The binder covers a helical face of an Hpt domain-containing protein from Alphaproteobacteria, where phenylalanine, methionine and alanine side chains form a nonpolar patch bordered by charged residues. All structures and binding effects described here are computed, not measured.

Target: MTERPDQAGRGKGKKMLTNGRTKRRQASKTEAADPAIFDRAQLHQYTAGNGALERELIGLFLGQFAPIRAQLDAAQSGDDWKFAAHTLKGSARSIGAPKIAALAERLETMGYPGPKRRKQAILSELDRAMAAFAMEAEKVVG

Starting nanobody: EVQLVESGGGLVQAGGSLRLSCVASGITIRTSIMAWYRQPPGNERDWVATIYFDATNYADSVKGRFTVSRDNAKNTLYLQMNSLEPEDTATYYCWDATRRIWGQGTLVTVSS

The predicted pose of the binder on its target:
């Protein structure tokens, strides 16, 4: 498949129907590009450009990482697991962290207890995304 | 309260190695997002490496030469720097992302 980094719209089911029957050429293979680590424009729009509010919200979101990660580690039921994953997904969407939101959605969908190997792979990817987010956010608050 | 204290900097010839340490108190580094940054003379501070649980990541300019690690029993973060180049000359800082706390820095000078 053809792919370039053109990010698909999020959740808008537009279709295009139209012209799949001509094969003019294949597009590059990047349409399912990874979500961004930090969508600063989304946060900026949400805060109406208020830099002090942006710093406060980023600080609150960063402060949630350890507790939520501990809740995922400590979950003893599907409800505990889904609550932690859902909370992270919502917070990440609000702050403009679409990569973290996508990983949280994968954890939520995987369910509890989930296959051990798949769980560890997603958690490892989440840890990397959280760390990467902290680095990008430092450019804003630091 | 959180304190981060870096050490291990100094003068080294190009091609050499150094290991930096950052001793943390007031936090548990095992569960914290920790990073190394550096500020070359007269330049802005640049990200070097990050560690969180088992996840590590590196700036392209240091991949393959630098390794971030930690010793949880000593609550200490490390940066192993190999194959040092003059462009690695900088003050190196330890950083805790959650509390946005910086250490005081340790100077690394790489001579040709």
């Amino acid at each position: 498949m053809t792919e370039r980094p053109d990010q698909a719209g999020r959740g808008k089911g537009k279709k295009m129907l139209t012209n799949g029957r001509t094969k003019r050429r294949q597009a590059s293979k990047t349409e399912a590009a990874d979500p961004a680590i930090f969508d600063r424009a989304q946060l900026h729009q949400y805060t109406a450009g208020n830099g002090a509010l942006e710093r406060e919200l980023i600080g609150l979101f960063l402060g949630q990482f350890a507790p939520i990660r501990a809740q995922l580690d400590a979950a003893q039921s599907g409800d505990d697991w889904k609550f932690a994953a859902h909370t992270l997904k919502g917070s990440a969407r609000s702050i403009g962290a679409p990569k973290i939101a996508a990983l949280a959605e994968r954890l939520e969908t995987m369910g509890y207890p989930g296959p051990k190997r798949r769980k560890q792979a997603i958690l490892s990817e989440l840890d990397r995304a959280m760390a990467a987010f902290a680095m990008e956010a430092e450019k804003v608050v630091g | 309260e959180v304190q981060l204290v870096e050490s291990g900097g100094g003068l080294v010839q190009a091609g050499g190695s150094l290991r930096l340490s950052c001793v943390a108190s007031g936090i548990t580094i095992r569960t914290s997002i920790m990073a190394w940054y550096r500020q070359p003379p007269g330049n802005e501070r640049d990200w070097v490496a990050t560690i969180y649980f088992d996840a590590t990541n590196y700036a392209d300019s240091v991949k393959g030469r630098f390794t971030v690690s930690r010793d949880n029993a000593k609550n200490t973060l490390y940066l192993q720097m190999n194959s040092l180049e003059p462009e690695d000359t900088a003050t190196y800082y330890c950083w805790d992302a959650t509390r946005r706390i910086w250490g005081q820095g340790t100077l690394v000078t790489v001579s040709s």

Numbering runs sequentially along each chain, with no antibody scheme applied. The starting binder covers target Phe65, Met130, Ala131, Ala134 and Met135, reaching Arg69 and Asp127 on one side and Glu138 on the other. Every swap is in the binder, and each candidate is compared with the reference, the best design up to that point.

## Candidate 1

Swapping Ile33 to Leu in CDR1 and Tyr52 to Leu in CDR2 decreases predicted affinity. In the reference, Ile33 lies against target Phe65, Met130, Ala131 and Ala134, and Tyr52 against Asp127 and Met130. The candidate has no reliable pose, so the altered branching and the lost ring cannot be assessed separately.

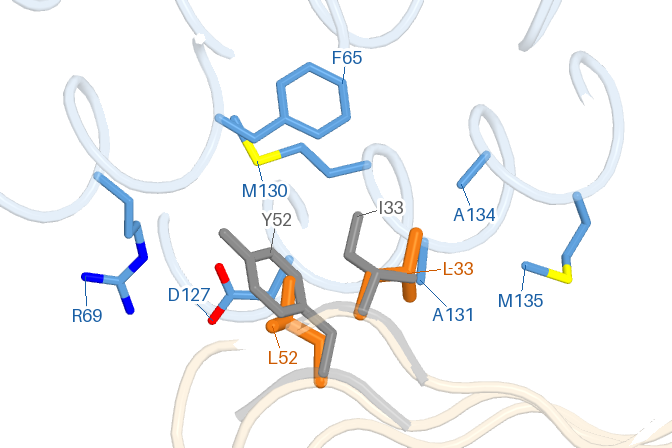
Ile33 to Leu and Tyr52 to Leu, overlaid on the reference pose near target Phe65, Asp127 and Met130, with old side chains gray, new ones orange and target residues blue. These views use one predicted model apiece and draw its polar contacts as dashes; a bond that most other predictions lack is treated as absent in the text.

## Candidate 2

With Tyr52 to Met and Phe53 to Glu, the design ranks worse. These CDR2 rings normally share target Asp127, with Phe53 also touching Arg69. The new placement is uncertain, but removing both rings and bringing a carboxylate near Asp127 could each be unfavorable.

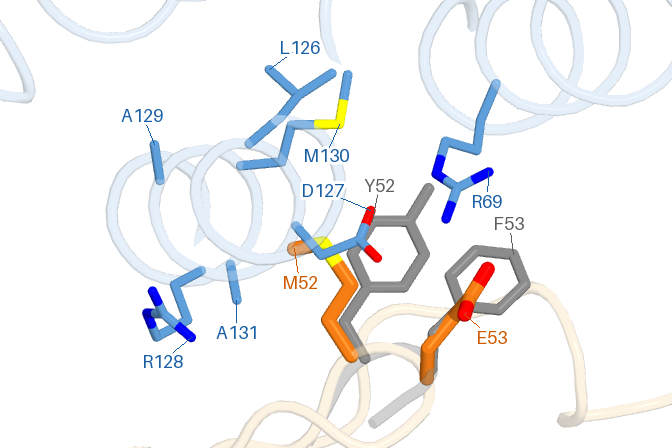
Tyr52 to Met and Phe53 to Glu, overlaid on the reference pose near target Arg69, Asp127 and Met130.

## Candidate 3

Phe53 to Tyr and Ala55 to Leu together are expected to reduce affinity. Binder Ala55 sits against target Asp127 and Arg128, next to the Phe53 contact. Both swaps add bulk and might crowd this charged edge, although no dependable pose is available to show it.

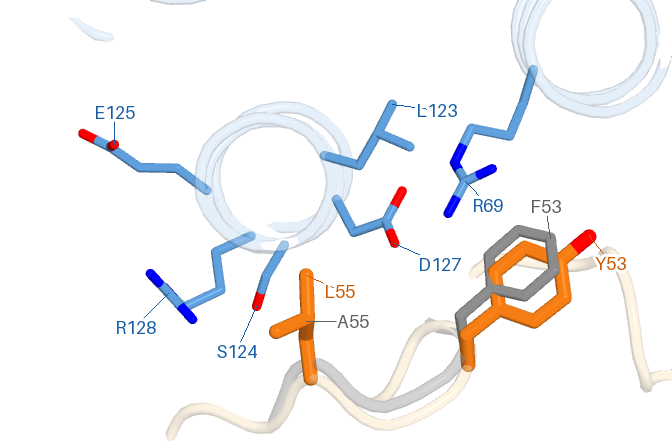
Phe53 to Tyr and Ala55 to Leu, overlaid on the reference pose near target Arg69, Asp127 and Arg128.

## Candidate 4

Combining Thr50 to Met in CDR2 with Trp95 to Ile in CDR3 ranks worse. Thr50 rests on target Ala131, while Trp95 spans Ala134 and Glu138. The binding mode becomes uncertain, perhaps because one side chain lengthens while the other loses its broad ring. The starting design remains the reference.

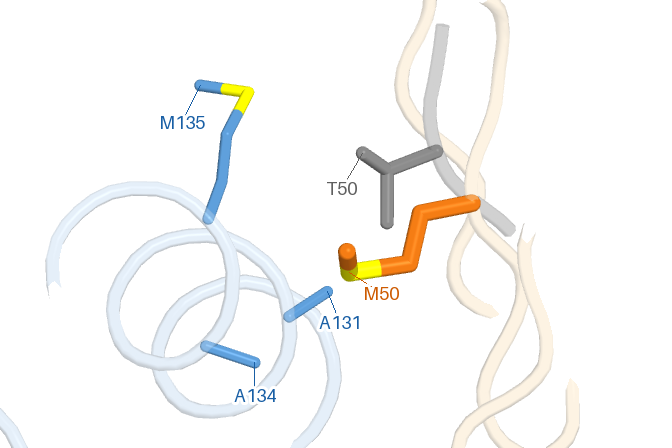
Thr50 to Met beside target Ala131, Ala134 and Met135.

## Candidate 5

For Tyr52 to Trp with Phe53 to Leu, predicted affinity increases greatly. Trp52 retains target Asp127 and Met130 and adds Phe65 and Ala66, while Leu53 keeps Arg69 but leaves Asp127. As the pose shifts, binder Ile33 releases Met130 and Ala131, and CDR3 Arg100 trades target Val141 for a hydrogen bond to the backbone of target Arg55. The larger indole plausibly helps by bridging two helices, though its effect is not isolated. Both swaps enter the reference.

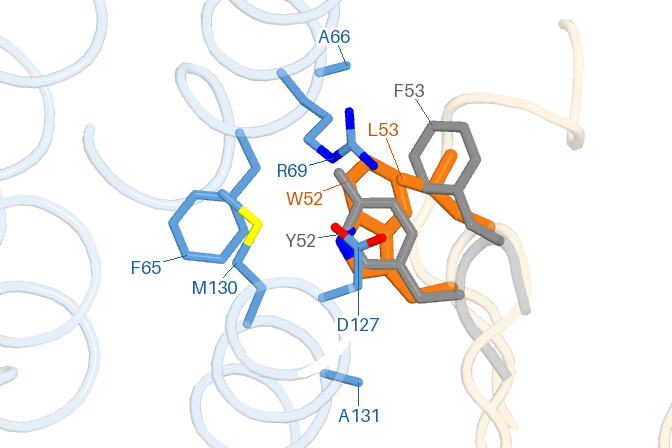
Tyr52 to Trp and Phe53 to Leu among target Phe65, Ala66, Arg69, Asp127 and Met130.

## Candidate 6

Ile33 to Leu, made alone, ranks far worse. Ile33 contacts target Phe65 and Ala134, whereas the leucine variant cannot be placed with confidence. The two residues are similar in size and hydrophobicity, which suggests that branching matters in this particular background.

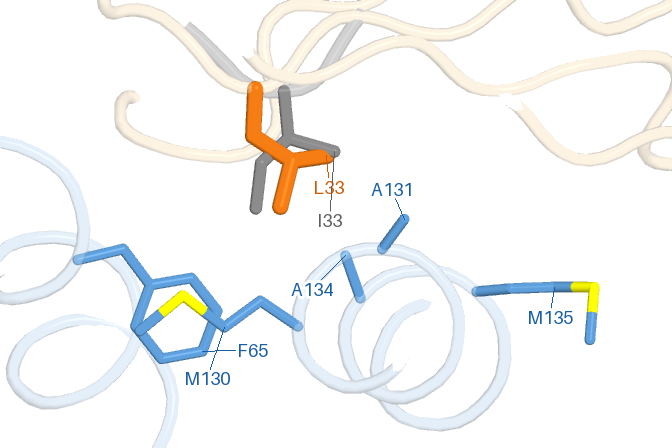
Ile33 to Leu near target Phe65, Met130 and Ala134.

## Candidate 7

Changing Trp52 to Asn sharply decreases predicted affinity. Asn52 hydrogen-bonds to target Asp127 but gives up Phe65, Ala66 and Met130. The pose moves, bringing binder Ile33 onto Met130 and Trp95 onto Met135. Neither these contacts nor the hydrogen bond appears to replace the nonpolar surface buried by the indole.

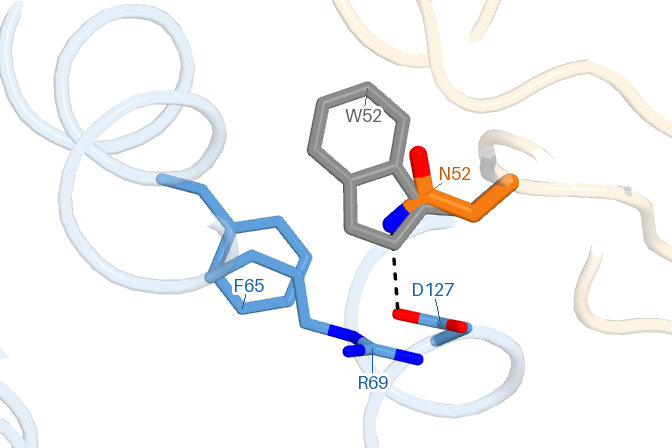
Trp52 to Asn near target Phe65, Arg69 and Asp127, with the old binder overlaid on the new pose.

## Candidate 8

The pair Thr50 to Asn and Arg100 to Gln is expected to reduce affinity. Thr50 lies against target Ala131 and Met135, whereas Asn50 makes a hydrogen bond to the Ala131 backbone. Gln100 removes a positive charge near target Arg55 but also the hydrogen bond there, and only grazes the surface. In the shifted pose, binder Tyr37 leaves Met135. The lost contacts seem to outweigh any relief of repulsion.

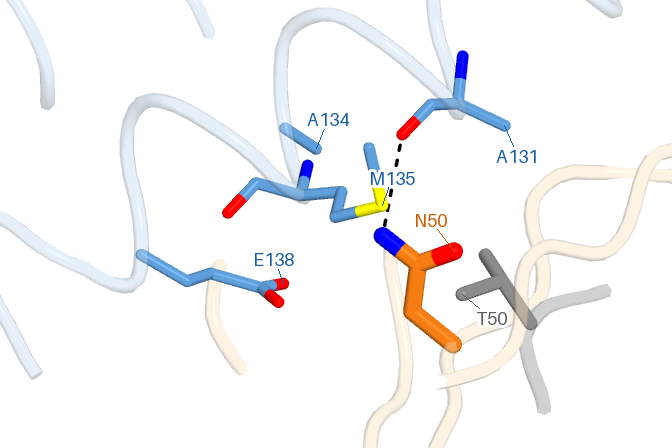
Thr50 to Asn beside target Ala131, Ala134, Met135 and Glu138.

## Candidate 9

With Thr31 to Gly in CDR1 and Trp52 to Tyr, the design ranks far worse and lacks a reliable pose. Thr31 only brushes target Ala66, while Trp52 reaches from Phe65 to Asp127. The smaller ring is a likely cause, but glycine could also loosen the loop.

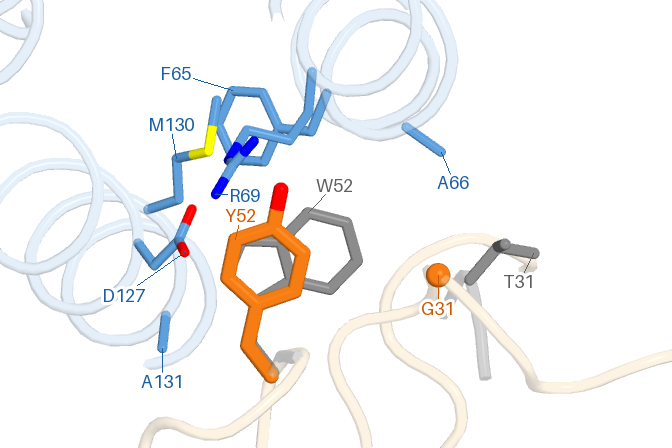
Thr31 to Gly and Trp52 to Tyr, overlaid on the reference pose near target Phe65, Ala66, Asp127 and Met130.

## Candidate 10

Ala35 to Phe, at the end of CDR1, is expected to enhance affinity greatly. Alanine touches only target Met135, whereas the phenyl ring extends across Ala134, Met135 and Glu138, probably filling space that a methyl group leaves open. The binder repositions, so that Ile33 gains target Leu62, Tyr37 loses Met135 and Trp95 loses Glu138. Phe35 is carried forward.

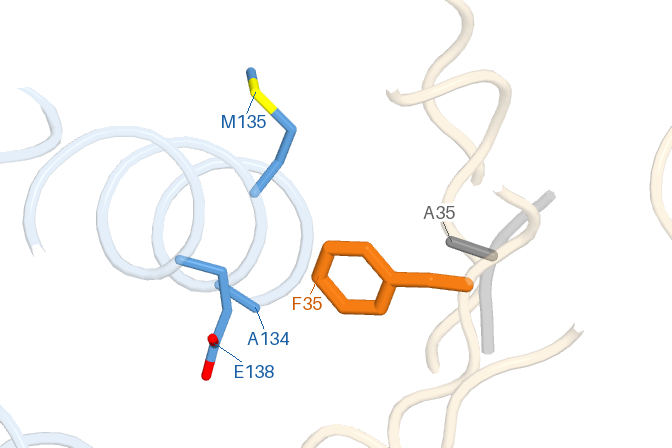
Ala35 to Phe against target Ala134, Met135 and Glu138.

## Candidate 11

When Ile33 to Leu is paired with Thr56 to Ile in CDR2, predicted affinity increases. Leu33 keeps the same target partners, Leu62, Phe65 and Ala134, and binder position 56 makes no persistent contact before or after. The pose shifts, with framework Tyr37 and Trp47 gaining target Glu138 and Trp52 taking over Arg69 from Leu53, while Phe35 leaves Ala134 and Met135.

The contacts of the swapped residues do not explain the gain. Leu33 fared poorly in candidate 6, so its effect apparently depends on context, which now includes Phe35 and Ile56. Both swaps join the reference.

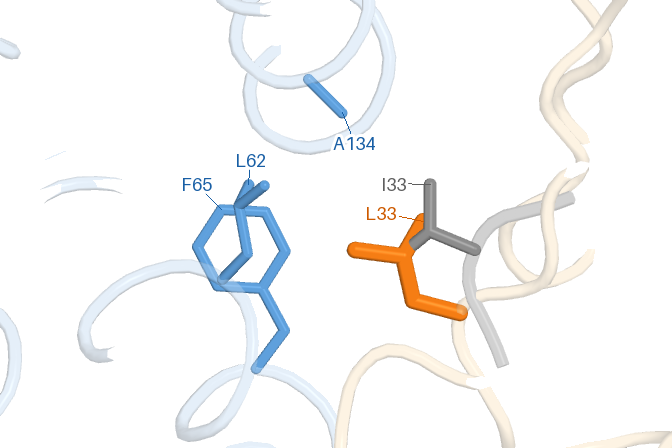
Ile33 to Leu against target Leu62, Phe65 and Ala134.

## Candidate 12

Leu33 to Ser ranks far worse. Leucine covers target Leu62, Phe65 and Ala134, and with serine no convincing binding mode emerges. A short, polar side chain would probably leave this hydrophobic patch poorly filled.

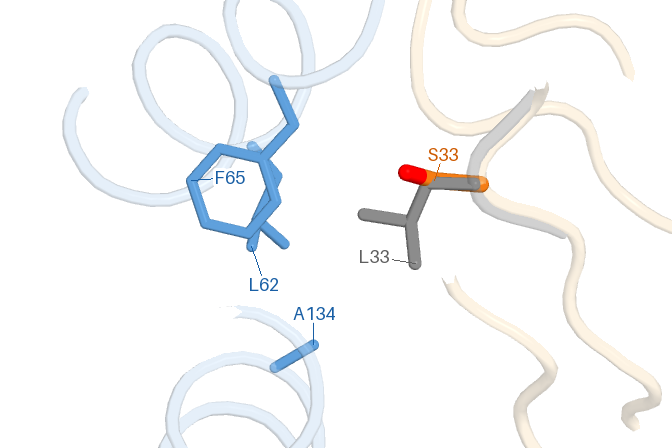
Leu33 to Ser, overlaid on the reference pose near target Leu62, Phe65 and Ala134.

## Candidate 13

Leu53 to Ile leaves predicted affinity essentially unchanged. Both isomers rest against target Asp127, suggesting that this edge position tolerates either branching pattern. The reference keeps Leu53.

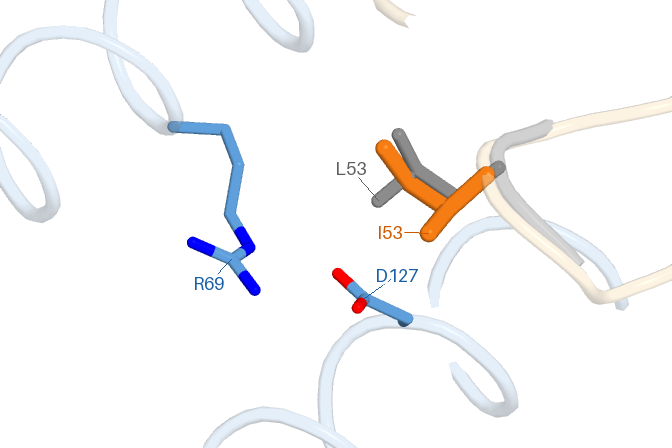
Leu53 to Ile beside target Arg69 and Asp127.

## Candidate 14

Trp52 to Phe with Leu53 to Ala is expected to reduce affinity substantially. Phe52 retains target Phe65, Ala66, Arg69, Asp127 and Met130, losing only Ala131. Ala53 still touches Asp127, and binder Ala55 gains target Arg128. So small a change in partners hardly accounts for the drop, although both smaller side chains may bury less surface.

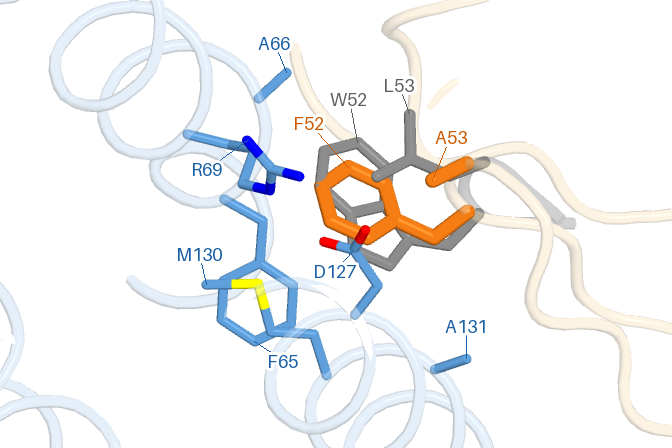
Trp52 to Phe and Leu53 to Ala among target Phe65, Arg69, Asp127, Met130 and Ala131.

## Candidate 15

After swapping Asn57 to Met in CDR2, the design ranks far worse. Asn57 hydrogen-bonds to the backbone of target Ala131 and lies against Met135. The variant's pose is uncertain, but methionine is longer and lacks the amide, so it probably cannot preserve this anchor.

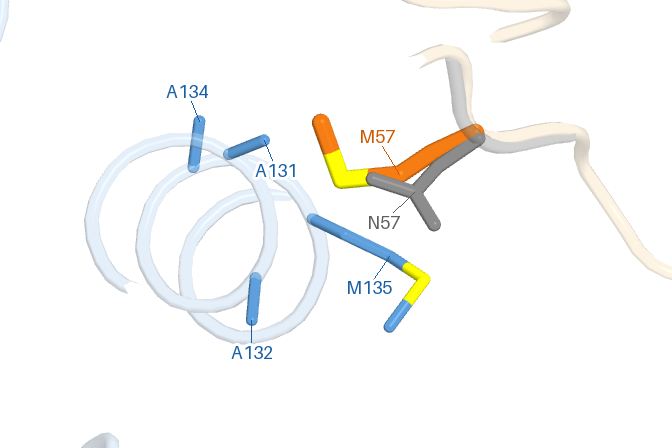
Asn57 to Met, overlaid on the reference pose near target Ala131, Ala132 and Met135.

## The resulting design

Candidate 11 is the best overall, ranking far better than the start with a confidently predicted interface. It carries Ile33 to Leu, Ala35 to Phe, Tyr52 to Trp, Phe53 to Leu and Thr56 to Ile.

Final sequence: EVQLVESGGGLVQAGGSLRLSCVASGITIRTSLMFWYRQPPGNERDWVATIWLDAINYADSVKGRFTVSRDNAKNTLYLQMNSLEPEDTATYYCWDATRRIWGQGTLVTVSS

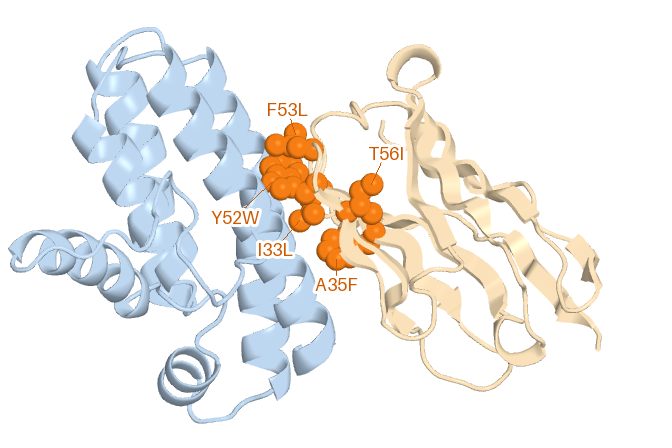
The final complex, with the target pale blue, the binder pale orange and side chains that differ from the start as orange spheres.

## What the target wants from a binder

The predictions favor broad coverage of the nonpolar patch. Tryptophan at binder position 52 spans target Phe65, Ala66, Arg69, Asp127, Met130 and Ala131. Position 33 suits a branched hydrophobic residue against target Leu62, Phe65 and Ala134, with the choice between Ile and Leu depending on the background. Phenylalanine is favored over alanine at position 35, where it ends up against target Glu138, and either Leu or Ile serves at position 53.

Polar contacts frame this core in the final model. Binder Asn57 hydrogen-bonds to the target Ala131 backbone, and Tyr37 to Glu138, while Trp47 covers Met135 and Glu138. In CDR3, Ala97 touches target Leu62 and Arg100 forms a salt bridge with target Glu56. Of these binder residues, only Asn57 is tested alone.

The predictions argue against shrinking Trp52, placing a small polar residue at position 33, or exchanging the Asn57 amide for a long nonpolar chain. They also caution against accepting a new hydrogen bond at the cost of hydrophobic packing.